The starting design is a nanobody modelled against a cyclic nucleotide-binding domain-containing protein from a Candidatus Woesearchaeota archaeon. All structures and binding outcomes here come from computation, not from experiment.

Target: MQGLFEFIFEEPSERQLRQEIHKTILFNNLTSKELRLVSQKVSVRTFTKGQHVFFEGDAGSALYLILKGSIHIVWHSEGKIIPVTKLSQGMFFGELALVEDLPRSASAVVLEDATLAFLFRHDVEKLVHYHPKVGNKLLWNLSKVLARRLRAMNDRARRP

Starting nanobody: QVQLVESGGGLVQAGGSLRLSCGASGTTFIFDLMGWYRQASGKQRELVASIISDGITTYADSVKGRFTISRDNAKNTVYLQMNSLKPEDTAVYYCKAAFAFGSFPIAYWGQGTQVTVSS

Here is the predicted structure of the unmutated complex.
Amino acid sequence: MQGLFEFIFEEPSERQLRQEIHKTILFNNLTSKELRLVSQKVSVRTFTKGQHVFFEGDAGSALYLILKGSIHIVWHSEGKIIPVTKLSQGMFFGELALVEDLPRSASAVVLEDATLAFLFRHDVEKLVHYHPKVGNKLLWNLSKVLARRLRAMNDRARRP
Amino acid sequence: QVQLVESGGGLVQAGGSLRLSCGASGTTFIFDLMGWYRQASGKQRELVASIISDGITTYADSVKGRFTISRDNAKNTVYLQMNSLKPEDTAVYYCKAAFAFGSFPIAYWGQGTQVTVSS
Repeated sequence: MQGLFEFIFEEPSERQLRQEIHKTILFNNLTSKELRLVSQKVSVRTFTKGQHVFFEGDAGSALYLILKGSIHIVWHSEGKIIPVTKLSQGMFFGELALVEDLPRSASAVVLEDATLAFLFRHDVEKLVHYHPKVGNKLLWNLSKVLARRLRAMNDRARRP
Repeated sequence: QVQLVESGGGLVQAGGSLRLSCGASGTTFIFDLMGWYRQASGKQRELVASIISDGITTYADSVKGRFTISRDNAKNTVYLQMNSLKPEDTAVYYCKAAFAFGSFPIAYWGQGTQVTVSS
């Protein structure tokens, strides 16, 4: 609770976090009050090059947003790490863990020293339950992201 | 439907060269990953080389220095230049292409092309 000091000061890192998440499609239509609520549920961690954010086969539990740096989505083959794609600042991944309980189908490995924001499934479930206006916005925005990704996959068929 | 079509396989003597090509059809997007795998008779399919859209490459140790992967994003095509071929390179070579939504990759495989290296 920021209580008695809320109107006096906010920590610069907390303001910066809210500004960064507000830029994303998942959070871009949240009010300042709603952003503060969501950011209180968000964890932030730094990673160095070569660290795994998660491994293929891990239980999925969190959505990740890249605040700084970059990530490879990779597969493993006979002791080799095979990059599939690069994800950069402002991109998010792992969002399917918010709506389904399936193992990760690839690993995420830090390519350039990175700062990631985490939003765990159980915190999203609490937001939906206790703060339905925010929860509705988040679920709707997630649906838009998934629809856009599905359309990109299916609607890129070559024209005659 | 996305289809991957390999070409350039065949019979070659040890020490020789071949150039494999794989073109993608049924899509207008550029794949994140394109690459080559091979499967020798009685063995598991193994990575040969891969390349992502920004040019980062990965090679199996057994082919490093002899094989070169490249891609032409405008043609949605990946190439494998195979030099100094050895009998142990004999295998069916498969094209692979993939893209990912976040951390969820989707892969496609070609039908394969036979490479046979005779001594």

Residues are numbered sequentially along each chain, not by an antibody scheme. The nanobody's L33, L47 and I52 cover a hydrophobic stretch of target strands that includes W75, I82 and V84. CDR3 runs from W75 to the target's helical R149 and M153, with the binder's S103 hydrogen-bonding to the backbone of target G94. At the edge, framework D61 forms a salt bridge with target K80. Each step edits the current lead and is compared with it.

The first step, F101L in CDR3, scores about level with the starting design. Phenylalanine lies against target R149 and M153, while leucine keeps only R149. A smaller hydrophobic side chain seems adequate here, but the lead is unchanged.

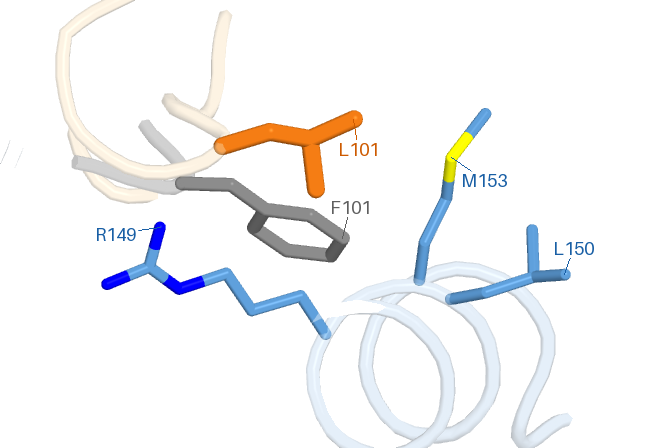
F101L beside target R149, L150 and M153, with the old side chain gray, the new one orange and target residues blue. Throughout, dashed lines are the polar contacts of just the one model drawn; the description keeps to bonds found in a majority of the models.

P105R, also in CDR3, is predicted to impair binding severely. Proline nestles against target W75 and A106, whereas the arginine variant cannot be placed reliably. A long, charged side chain probably has no room there.

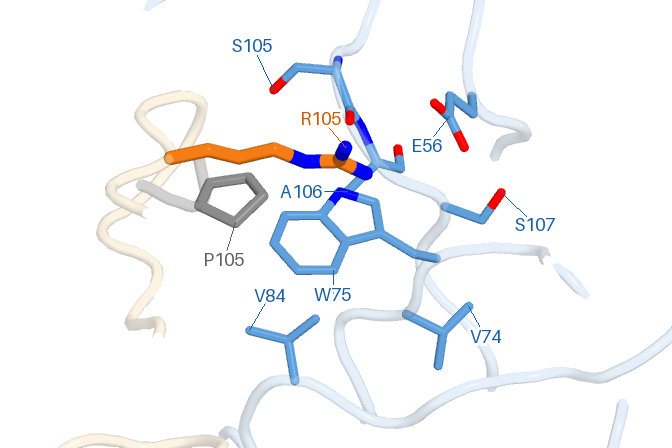
P105R overlaid on the earlier design's pose, near target W75, V84 and A106.

With L33F in CDR1, predicted binding is stronger. Both residues contact target W75, I82 and V84, so the difference may lie in how fully the larger aromatic ring covers this hydrophobic patch. The variant becomes the current lead.

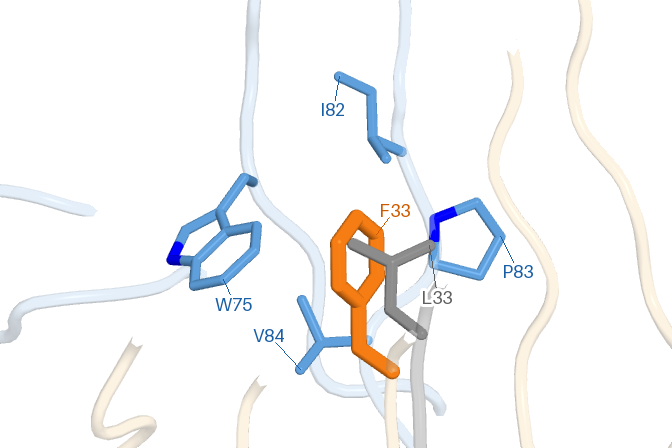
L33F with target W75, I82, P83 and V84.

The CDR2 edit I56S is predicted to be tolerated, without a gain. Isoleucine only grazes target H72 and P83, and serine makes no lasting contact, so little seems to be at stake. The lead keeps I56.

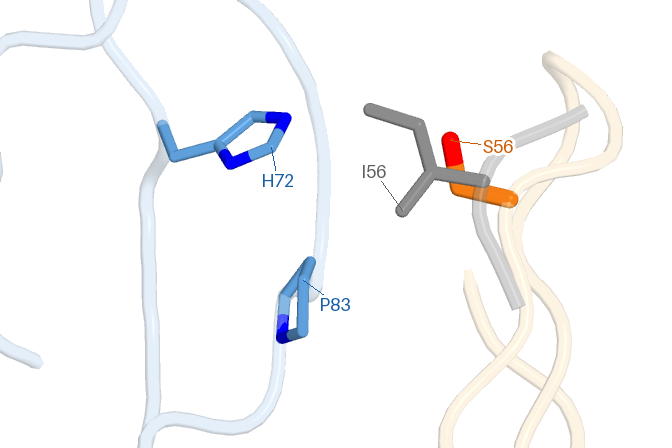
I56S near target H72 and P83.

F29R in CDR1 leaves predicted binding about the same. In the current lead, F29 has no consistent partner. Arginine reaches target R156 but brings like charges together, which may cancel any benefit. It is not kept.

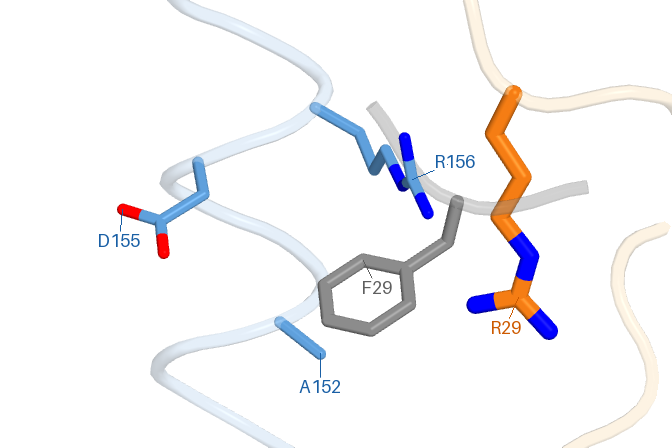
F29R near target A152, D155 and R156.

The next step, T58H/F101D, scores far below the current lead. In CDR2, histidine meets target K80 and I82, where threonine only brushed I81 and P83. Aspartate forms a salt bridge with target R149, but the binder's S103 loses contact with target I73. The salt bridge may not repay the loss of a hydrophobic side chain, though either edit could be responsible.

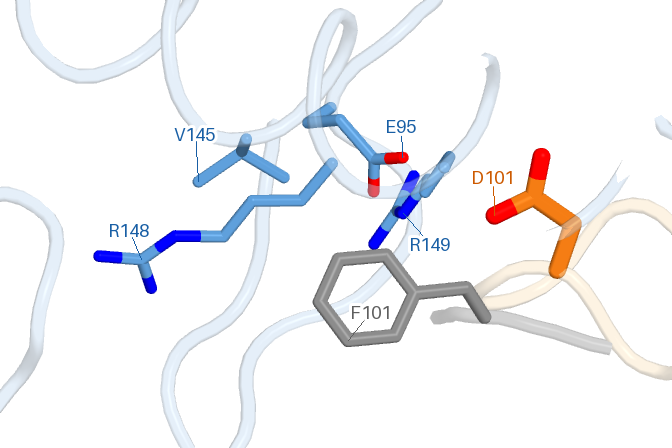
F101D with target E95, V145, R148 and R149.

F99K/P105A, both in CDR3, is predicted to be advantageous. F99 only skims target M153, and lysine finds no steady partner in this model. Alanine retains just a light touch on target W75 and V84, where proline sat against both and A106. These thinner contacts do not explain the gain, and neither edit can be credited alone. Both enter the lead.

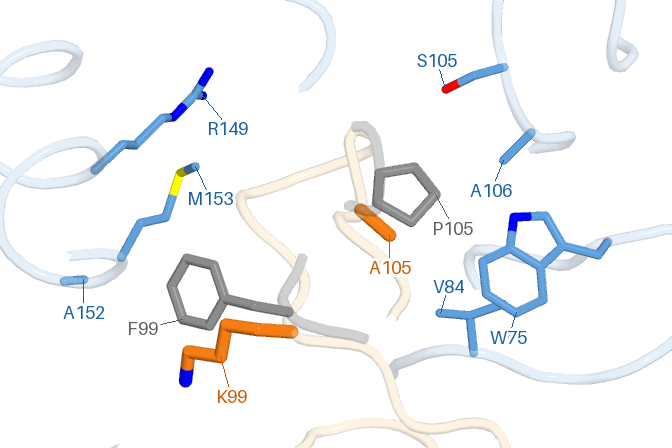
F99K/P105A with target W75, V84, A106 and M153.

A98Q in CDR3 is predicted to be highly damaging. Alanine's methyl group rests on target W75, and with glutamine the model finds no dependable binding arrangement. The space probably cannot take a longer, polar side chain.

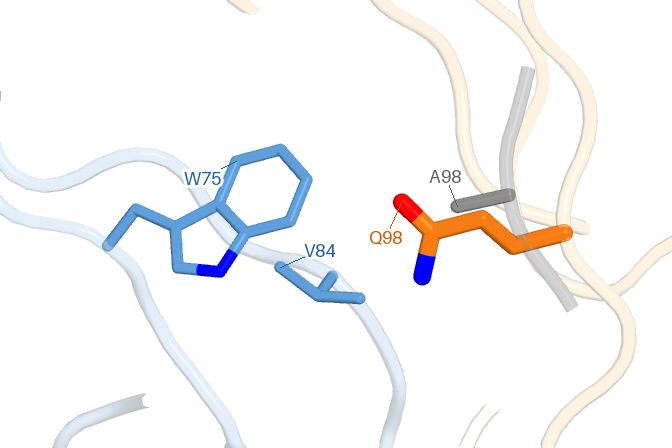
A98Q beside target W75 and V84.

I106P, further along CDR3, is predicted to destabilize the complex greatly. Proline still contacts target M153, as isoleucine does, but the nanobody shifts and its S103 loses the hydrogen bond to target G94. Proline's restricted backbone may distort the loop.

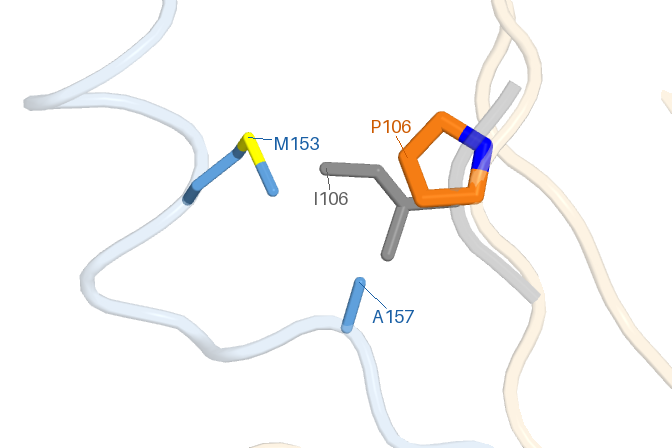
I106P near target M153 and A157.

Back in CDR1, F33I scores below the current lead. Isoleucine keeps target W75 and V84 but loses I82, which both leucine and phenylalanine reach. Hydrophobicity alone seems insufficient without the shape to span the patch, and F33 stays.

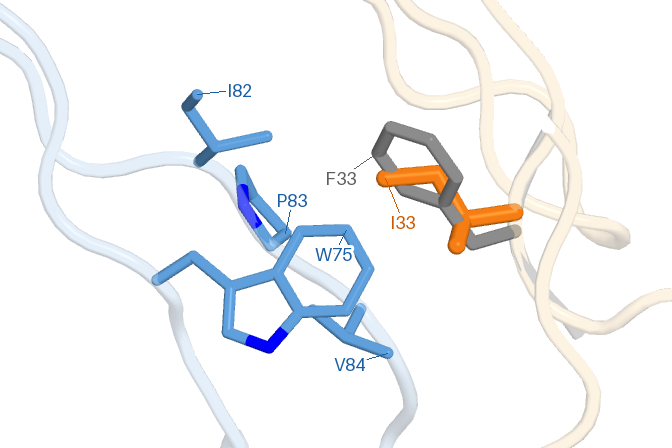
F33I with target W75, I82 and V84.

S103D in CDR3 is predicted to improve binding. Aspartate preserves serine's contacts with target I73 and F93 and its hydrogen bond to G94, while adding contact with F54 and a salt bridge to R104. That pairing plausibly outweighs the nearby negative charge of target E95. Elsewhere, the binder's F29 and Y108 now meet target M153, and I52 reaches T85. This becomes the current lead.

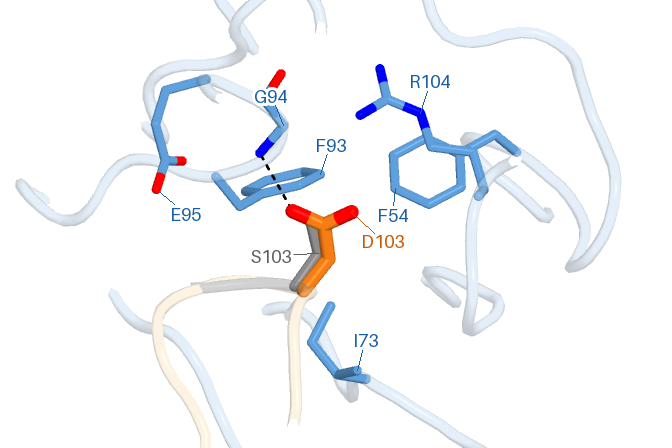
S103D among target F54, I73, F93, G94, E95 and R104.

With the neighboring edit G102V, predicted binding is much weaker. Glycine lies loosely by target I73, T85, L87, F92 and F93. Valine presses against I73 and F93, but the binder's D103 loses F54, I73 and its G94 hydrogen bond. Despite new contacts, including a hydrogen bond from binder T28 to target D155, the added bulk appears to dislodge a more valuable neighbor.

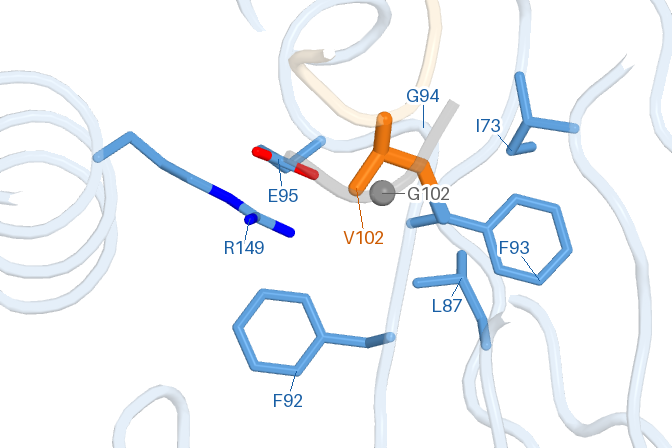
G102V among target I73, L87, F92, F93 and G94.

I52P/F101R scores well below the current lead, by a wide margin. In CDR2, isoleucine spans target P83, V84 and T85, while proline keeps only P83. Arginine gives up phenylalanine's hold on target R149 and M153, merely brushing V145 and the like-charged R149. Both sites lose contact, so the cause cannot be assigned to one.

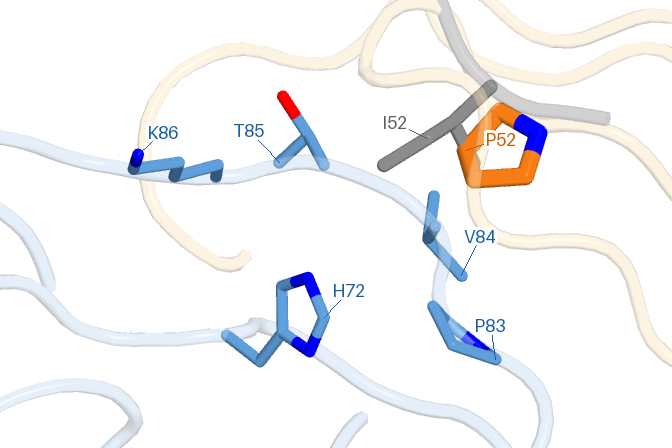
I52P beside target P83, V84 and T85.

D103Y is predicted to impair binding sharply. Tyrosine contacts target F54, G94 and R104, and its backbone hydrogen-bonds to target S105, but the salt bridge and the G94 hydrogen bond disappear. The binder's F104 also leaves target L96, and F29 and Y108 leave M153. This site seems suited to a short polar residue rather than a bulky ring.

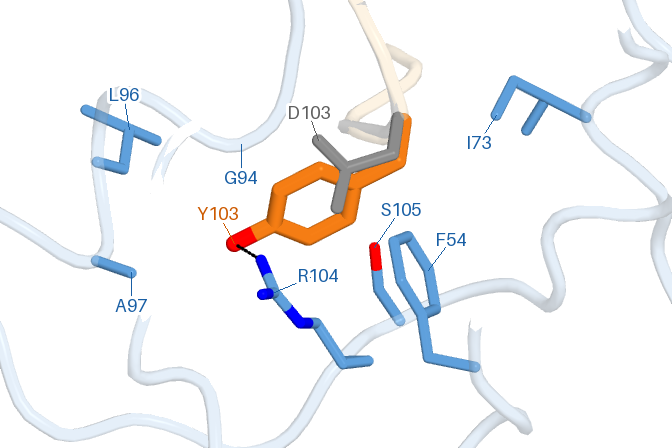
D103Y with target F54, G94, R104 and S105.

Y59R in CDR2 is predicted to be neutral. Either side chain makes only glancing contact with target K80, which may be why the exchange matters little, even though binder T28 gains a hydrogen bond to target D155. The lead keeps tyrosine.

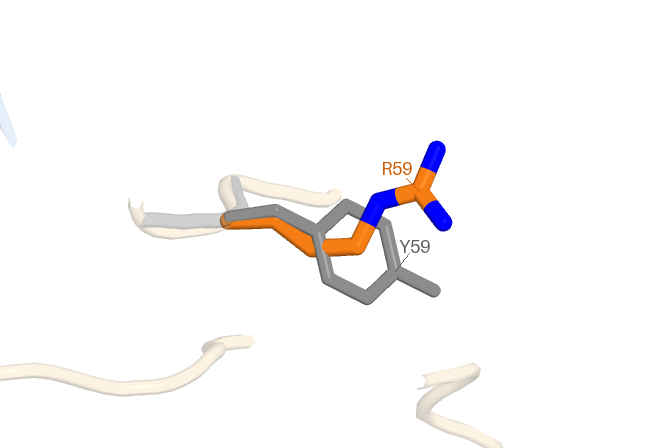
Y59R, with no target residue close enough to be drawn.

F33M/K96G is predicted to destabilize the complex severely. In the lead, F33 covers target W75, I82 and V84, and CDR3's K96 also lies against W75. The variant yields no trustworthy placement. Removing both side chains from around W75 is a plausible cause, though their shares cannot be separated.

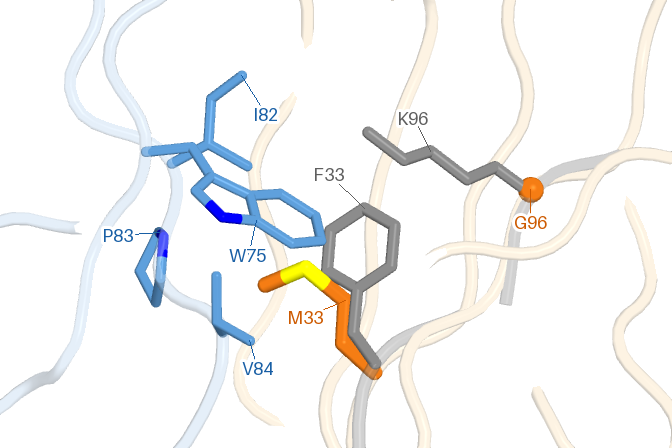
F33M/K96G overlaid on the earlier design's pose, near target W75, I82 and V84.

The best design overall carries L33F/F99K/S103D/P105A. It scores far above the starting design, and its interface is predicted with confidence.

Final nanobody: QVQLVESGGGLVQAGGSLRLSCGASGTTFIFDFMGWYRQASGKQRELVASIISDGITTYADSVKGRFTISRDNAKNTVYLQMNSLKPEDTAVYYCKAAKAFGDFAIAYWGQGTQVTVSS

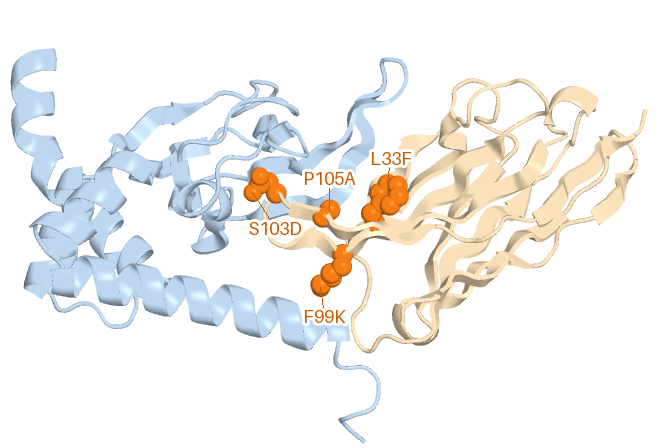
The final complex, with the target pale blue, the binder pale orange and side chains that differ from the start shown as orange spheres.

Against this target, the predictions favor close hydrophobic coverage of W75, I82 and V84. An aromatic ring at binder position 33 does best among the residues tried, with L47, I52, K96 and a small A98 around it. They also favor a short acidic residue at binder position 103, which hydrogen-bonds to target G94 and pairs with target R104, with glycine beside it at 102.

Against target R149 and M153, binder position 101 accepts phenylalanine or leucine; charged replacements score poorly, though only tried alongside other edits. K99 and A105 are favored as a pair, while binder positions 29, 56 and 59 appear indifferent to the substitutions tried. The predictions argue against larger side chains at binder positions 98 and 102, tyrosine at 103, arginine at 105 and proline at 106. A new contact is a poor trade when it disturbs the way CDR3 sits on the target.